# Reading a minibinder's interface with a fimbrial protein

An aspartate in a surface loop gave this site on the target, a fimbrial protein, its most distinctive feature: an acidic side chain amid largely uncharged strands and loops. Facing it was a helical minibinder of 73 residues. Every structure and binding outcome described here was predicted by computation, and none was measured in an experiment.

Target sequence: MIKQLTLASAITAAMALAPLTAHAFDGTVTITGTLSGATCDVKINNGSNNATVGLPGVSASTLSSKGATTGATNFTIALSNCTNATGKSVRTFFEAGPNVNTADGTLTNRAVSNAATNVSVQLLDIDGYALKAGDASQRNPSKTSVPIVNNGATMVYGAQYYAQGAATAGDVSTSVTYSIDYL

Starting binder sequence: DKEELLKIVDEIEKSYTKSFNKTHAPLIRLGKEIAAKTDDKEIAELFHEMYVSLHLQVFEMRRLFKEMRRALQ

Folding the sequences together gives this model.
């Protein structure tokens, strides 16, 4: 910011209100696996069973009132080498935890400095609908589960910014823990 | 003007969602049947590709419908 402003400061004295403060949240969600009698190897975005999902930079103006959403970003949870899983299906359960807002199931912003305000992260389920982390609605029998085929399955989830009110620009960082339901 | 464009976007999204729902359920049934009836790795890999491709597409389209509405408001 400061070094970017030497030449741009003269120009951004007129532009400072628009491009530098309104352009972007940079957000991350750290997704951490729990140990449960797991029968599969787990990879998130083809990496490890713990991963960080980057959310795109977005303008704070896109999050001007409660319930507004933007910046939807998919991630995959891939299972492989499943044992004792014949005939089963899988679904991820995103756990309750210190970053989970129990009222709406979104993930609270825990950025340590320059934190964006009035913004949380909302998870999107396999069907692309908002899900509530920590909430039993993730386990409703009507929710889609993915069949294990050839000892594997790949689930597509998402994360997006969710406005708790008129958001302010800044950093977004949060985390959630998951486990795999075998059905 | 913009209100008419929004109505068209709503119409497209409604049609797209109906088509996705009609495709998604049989795709899940296909996976269950493959798991029950064959150990063919190529068939399994093709199923996984179909599943992931469908969900990545719907995810992107839902994102774009939302962004289009925001831009038209």
């Amino acid at each position: 910011m400061i070094k970017q402003l030497t030449l741009a400061s003269a120009i951004t004295a007129a532009m400072a209100l628009a491009p530098l403060t309104a352009h972007a949240f940079d957000g991350t969600v750290t997704i951490t696996g729990t140990l449960s009698g797991a029968t599969c190897d787990v990879k998130i975005n083809n990496g490890s069973n713990n991963a960080t999902v980057g959310l795109p930079g977005v303008s704070a103006s896109t999050l001007s009132s409660k319930g507004a959403t933007t910046g939807a970003t998919n991630f995959t949870i891939a299972l492989s080498n499943c044992t004792n899983a014949t005939g089963k299906s899988v679904r991820t359960f995103f756990e309750a935890g210190p970053n989970v807002n129990t009222a709406d199931g979104t993930l609270t912003n825990r950025a340590v400095s320059n934190a964006a305000t009035n913004v949380s992260v909302q998870l999107l389920d396999i069907d692309g609908y908002a899900l509530k982390a920590g909430d039993a609605s993730q386990r409703n029998p009507s929710k889609t589960s993915v069949p294990i085929v050839n000892n594997g399955a790949t689930m597509v989830y998402g994360a997006q910014y969710y406005a708790q009110g008129a958001a302010t620009a800044g950093d977004v960082s949060t985390s959630v823990t998951y486990s795999i339901d075998y059905l | 003007d913009k209100e008419e464009l929004l109505k068209i976007v709503d119409e497209i999204e409604k049609s797209y969602t109906k088509s996705f729902n009609k495709t998604h359920a049989p795709l899940i049934r296909l996976g269950k049947e493959i798991a029950a009836k064959t150990d063919d790795k190529e068939i399994a890999e093709l199923f996984h590709e179909m599943y992931v491709s469908l969900h990545l597409q719907v995810f992107e389209m839902r994102r774009l419908f939302k962004e289009m509405r925001r831009a038209l408001q």

The aspartate, D127, belonged to the target's D125–Y129 loop. The binder's second helix ran from the target's T144–N150 loop, past D127 and the neighbouring strands, to T69 and T62, while its first helix added contacts at T144, P147 and V149. Each step changed the parent sequence, meaning the best design up to that point, and was judged against it.

## The V149 loop and the central strands

The first step paired F47V with Y51G in the second helix, where F47 had rested on the target's P147 and V149, and Y51 on V146. The pair was predicted to hurt binding. Neither smaller residue kept a steady contact, and binder I34 lost V149. Lost hydrophobic cover was a likely cause, and glycine may also have loosened the helix. The parent sequence stayed.

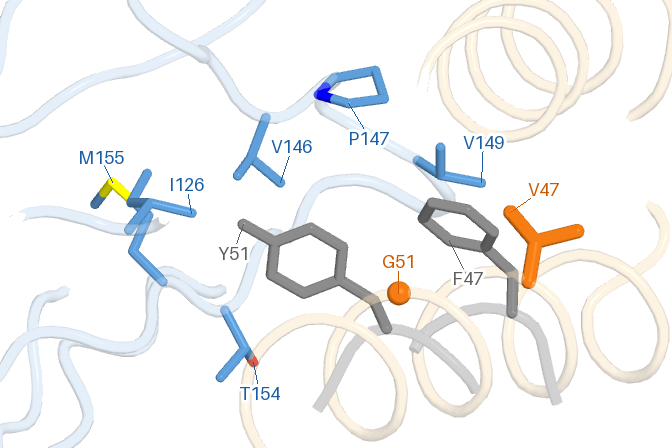
F47V and Y51G beside target V146, P147 and V149, with old side chains in gray, new ones in orange and target residues in blue. Dashes in these pictures mark polar contacts in a single prediction; the description keeps to bonds found in a majority of the models.

F59H changed a phenylalanine midway along the second helix that had lain against the target's A72, T73, N74, L124 and G158. The variant was predicted to bind far more avidly than the parent sequence. H59 still packed against the strands, but it also hydrogen-bonded to target N74 and the backbone of D125 and I126, while binder H55 gained a bond to D127. The pocket apparently suited a ring with polar nitrogens, which could satisfy groups that phenylalanine could not. F59H was carried forward.

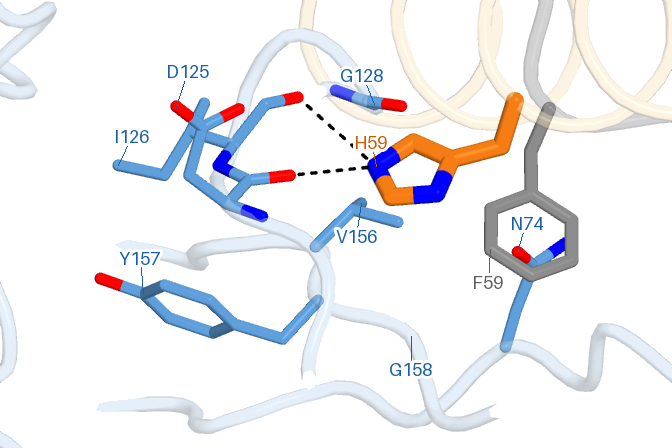
F59H among target N74, D125, I126, V156 and Y157.

I28E and K37Y came together in the first helix, where I28 had touched target P147 and K37 had no steady partner. With both, the predicted affinity stayed about where it was. E28 only grazed S145 and P147, and binder H24 and K32 lost their contacts, but Y51 reached P147 and the backbone of S145. Gains may have offset losses. Neither substitution was kept.

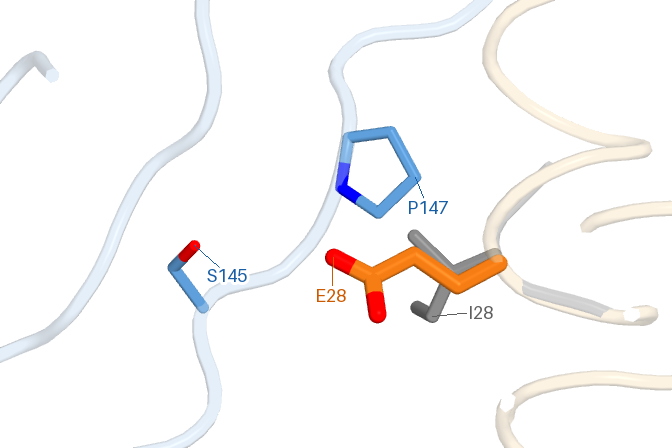
I28E next to target S145 and P147.

Consider next F47W, which enlarged the ring lying on the target's P147 and V149. It made no appreciable difference to predicted binding. W47 covered the same residues, and binder H59 added a bond to the backbone of V156. Either large aromatic seemed to fit this hydrophobic patch, and the parent sequence was unchanged.

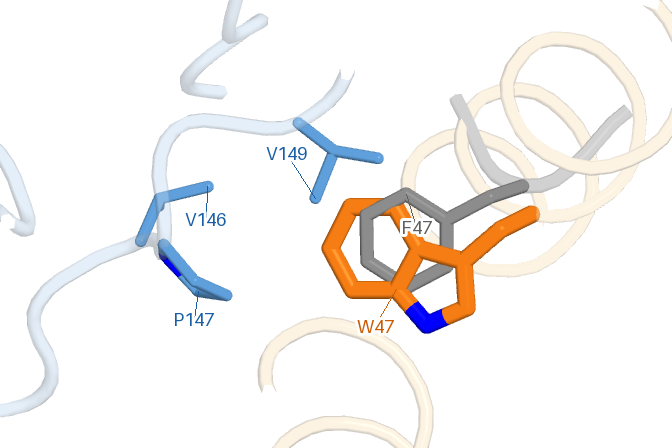
F47W beside target V146, P147 and V149.

## Around the D127 loop

V58K replaced a second-helix valine that had leaned on target D127. This variant was expected to bind less avidly than the parent sequence. K58 formed a salt bridge with D127 and bonded to its backbone, but binder H55 and R62 lost their own hydrogen bonds to that residue. The lysine probably displaced useful partners, so even a complementary charge could carry a net cost. V58 was retained.

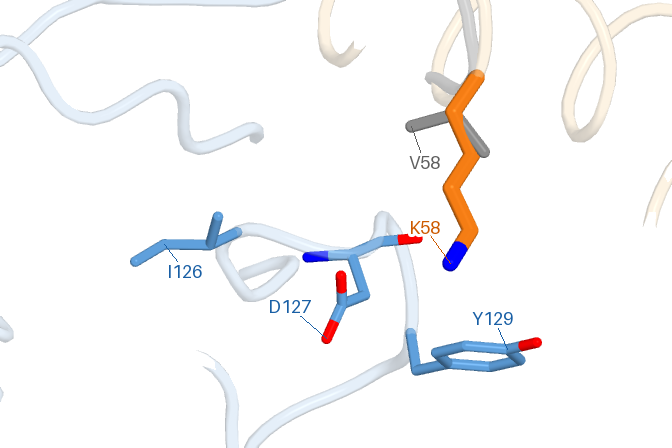
V58K near target I126, D127 and Y129.

The next step combined T17I and R62I. In the first helix, T17 had only brushed target Y129; in the second, R62 had lain against G128 and Y129, hydrogen-bonding to Y129 and the backbone of D127. With this pair, the predicted affinity fell sharply. I17 remained marginal, and I62 kept only the contact with G128. Losing arginine's reach and hydrogen bonds was the likeliest explanation, although neither substitution was tried alone. Both were dropped.

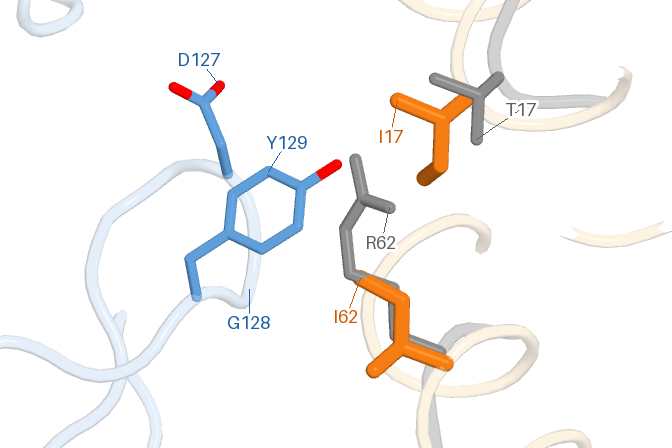
T17I and R62I with target D127, G128 and Y129.

Now take H55L with R70T, both in the second helix. H55 had sat against the target's I126 and V156 and bonded to D127, while R70 had touched T62. The pair left predicted binding about the same. L55 preserved the packing without the bond, binder T70 made no steady contact, and H59 lost its bond to N74. Covering the hydrophobic residues may have been the main job of position 55. The parent sequence stood.

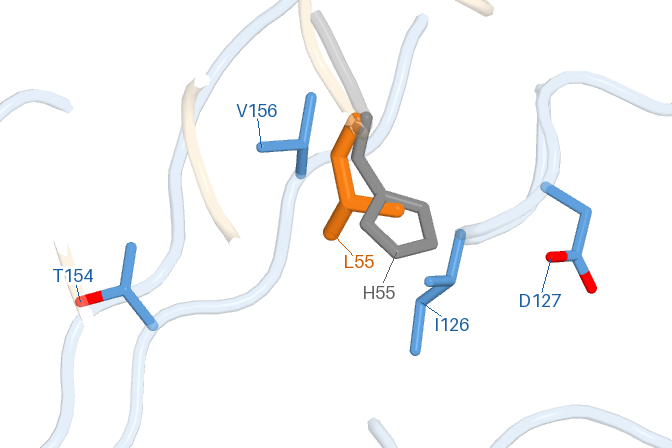
H55L among target I126, D127, T154 and V156.

## The flanks of the site

A44L enlarged an alanine, early in the second helix, that had met target N150. The variant was predicted to bind far less avidly than the parent sequence. L44 touched both V149 and N150, but binder K32, I34 and A35 all lost their hold on that loop. The extra bulk probably wedged the loop away from the first helix, and A44 was kept.

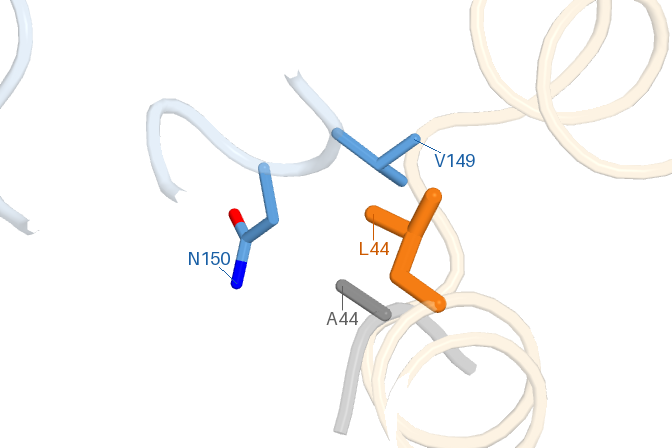
A44L facing target V149 and N150.

F47W then returned alongside K66R. F47 had covered the target's P147 and V149, and K66, toward the other end of the second helix, had hydrogen-bonded to T69 and Q160. With these substitutions, the predicted affinity rose. W47 held the same patch, while R66 kept Q160 and exchanged T69 for the backbone of G128. Because F47W alone had been neutral in this same parent sequence, the gain pointed to K66R, by itself or in concert with the tryptophan. Arginine's longer, branched tip plausibly bridged strand and loop. Both were carried forward.

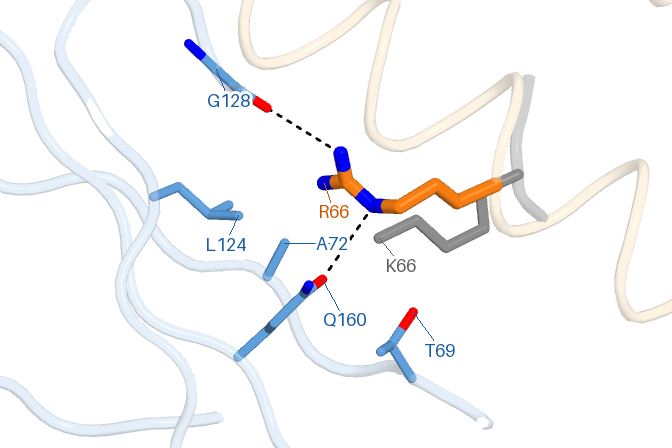
K66R near target T69, G128 and Q160.

Consider G31S with R63M. G31, in the first helix, had scarcely reached target V149, and R63, in the second, had rested on A72. Together the substitutions were predicted to hurt binding. M63 still met A72 and S31 touched P147, but binder H24, K32 and A35 lost contact with the T144–N150 loop. Even serine may have crowded that loop, though a cost from removing the arginine could not be excluded. Neither was adopted.

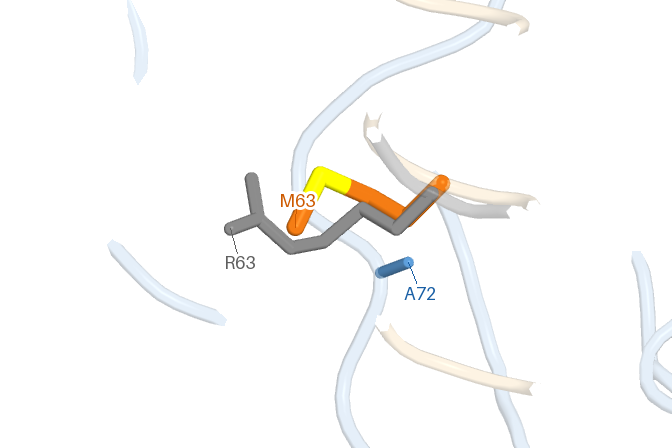
R63M beside target A72.

G31Y changed the same glycine, at the edge of target V149, on its own. This variant was expected to bind far less avidly than the parent sequence. Y31 lay against P147 and V149 and bonded to the backbone of I148, yet binder H24, K32 and A35 again came away. As with serine, a side chain here seemed to prop the first helix off the loop, trading its neighbours' contacts for its own. G31 stayed.

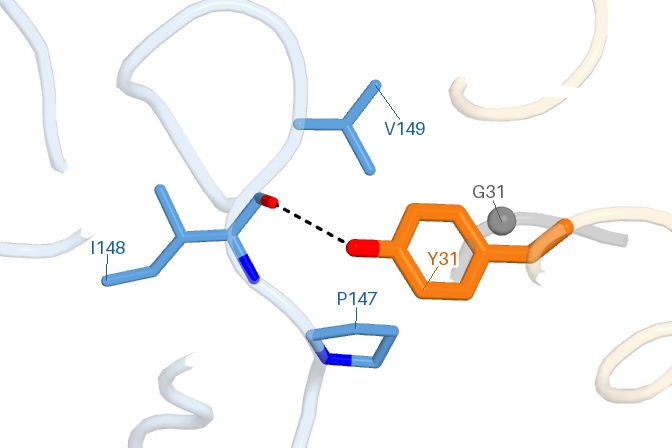
G31Y against target P147, I148 and V149.

## The central pocket and its rim

P26I and H59R were made together. P26, in the first helix, had no steady target contact, whereas H59 had filled the pocket, bonding to target N74 and the backbone of D125, I126 and V156. With the pair, the predicted affinity fell steeply. The variant could not be placed reliably on the target, so there were no new contacts to interpret. Arginine may have fitted the pocket poorly, or replacing proline may have reshaped the first helix. Both were discarded.

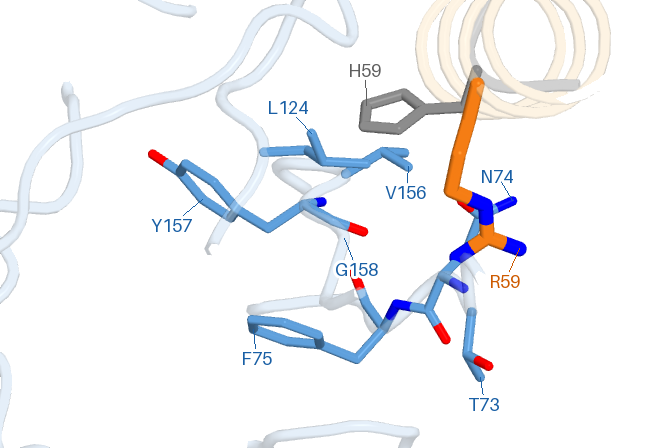
H59R, laid onto the parent sequence's pose, among target N74, L124, V156 and Y157.

Take T17Y with H55L next. T17 had skimmed target Y129, and H55 had covered I126 and V156 while bonding to D127. The pair was predicted to weaken binding. Y17 found no steady partner and L55 kept the hydrophobic contacts, while binder V58 lost D127 and H59 lost L124. The earlier tolerance of H55L cast suspicion on T17Y, but that step had involved a different parent sequence and companion substitution, so the cause remained open. Neither was kept.

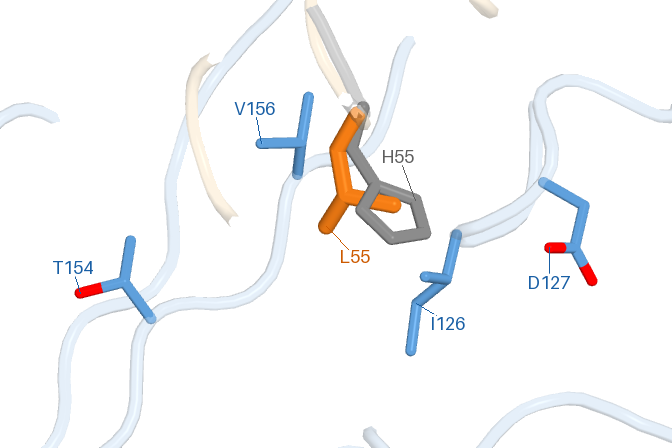
H55L with target I126, D127, T154 and V156.

V58R revisited the valine resting on target D127. The variant was predicted to bind far less avidly than the parent sequence. R58 made a salt bridge with D127 and bonded to its backbone and to Y129. However, binder H55 traded its bond to D127 for one to the I126 backbone, H59 lost L124, and H24 lost T144. Like lysine, arginine seemed to reach the aspartate only by disturbing the surrounding fit. V58 again remained.

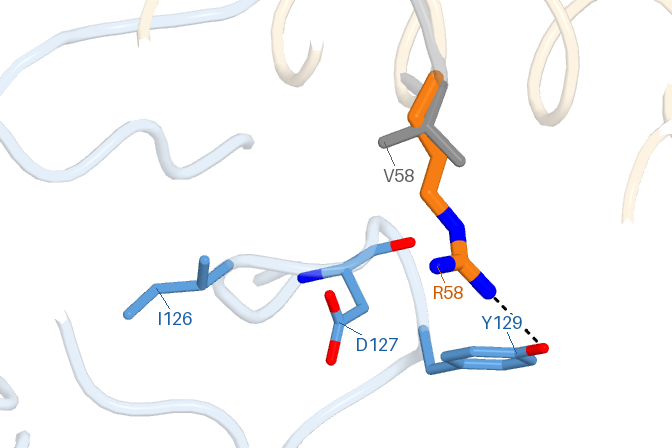
V58R beside target I126, D127 and Y129.

H24K and Y51W changed one residue in each helix; H24 had touched target T144, and Y51 had touched V146. With both, the predicted affinity rose. K24 formed a salt bridge with D127 and a hydrogen bond to T144, while W51 spanned T144 and V146 and bonded to the backbone of T154. Binder A35 lost V149, and H55 lost its bond to D127. Position 24 may have offered a roomier approach to the aspartate than position 58, and tryptophan supplied a broad face with a hydrogen-bond donor. Their shares could not be separated, and both were carried forward.

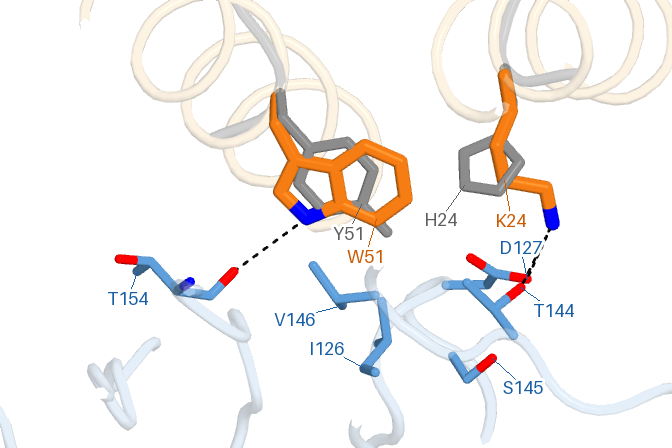
H24K and Y51W among target D127, T144, V146 and T154.

Then came W51Y with H59R. W51 had engaged the target's T144, V146 and T154, and H59 had occupied the pocket between N74 and the D127 loop. The pair was predicted to hurt binding severely. Y51 touched only V146. R59 bonded to N74 and the backbone of D125 and Y157, but lacked histidine's bonds to I126 and V156 and its packing against L124 and G128. A long, flexible side chain probably matched the pocket less well than a compact ring, although removing the tryptophan may also have contributed. Neither was adopted.

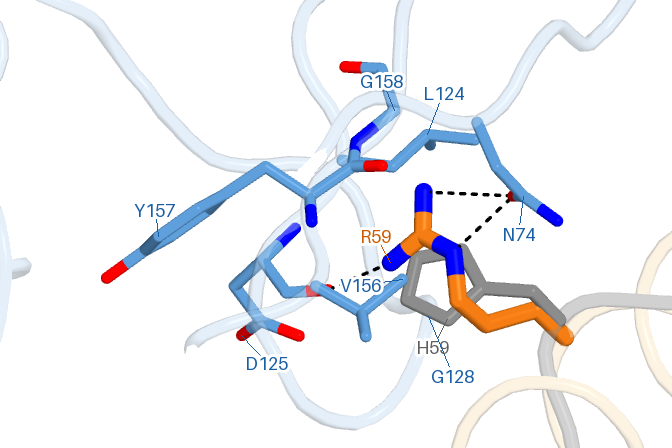
H59R among target N74, L124, D125, V156 and Y157.

## The interface as a whole

The best design carried H24K, F47W, Y51W, F59H and K66R. It was predicted to bind far better than the starting sequence, with a confidently modelled interface.

Best binder sequence: DKEELLKIVDEIEKSYTKSFNKTKAPLIRLGKEIAAKTDDKEIAELWHEMWVSLHLQVHEMRRLFREMRRALQ

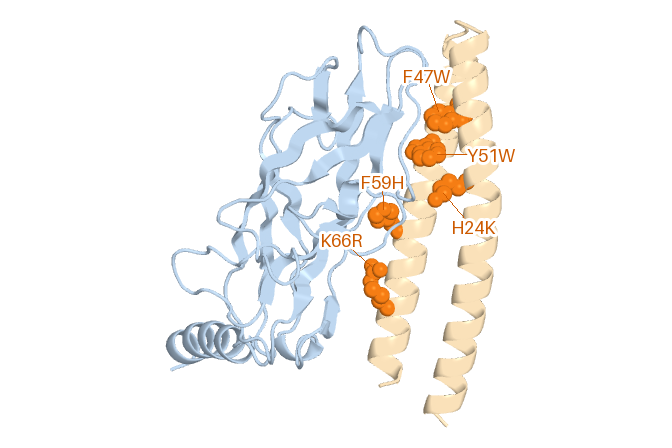
The whole complex, with the target in pale blue, the binder in pale orange and the side chains that differ from the start as orange spheres.

Above all, the predictions favoured histidine at binder position 59, packing against the strands while hydrogen-bonding to the target's backbone. Around it they favoured arginine at 62 for the D127 loop, arginine at 66 for Q160, and a side chain at 55 that covered I126 and V156. Along the T144–N150 loop they favoured large aromatics at 47 and 51, with W51 best in combination with K24, which reached D127.

They also favoured restraint where the fit was close: glycine at 31, alanine at 44 and valine at 58. The changes to avoid were added bulk at 31 or 44, a long positive side chain at 58 and, on the evidence of paired substitutions, arginine at 59 or isoleucine at 62. On this target, a new contact was often predicted to be a poor trade when neighbouring residues lost theirs.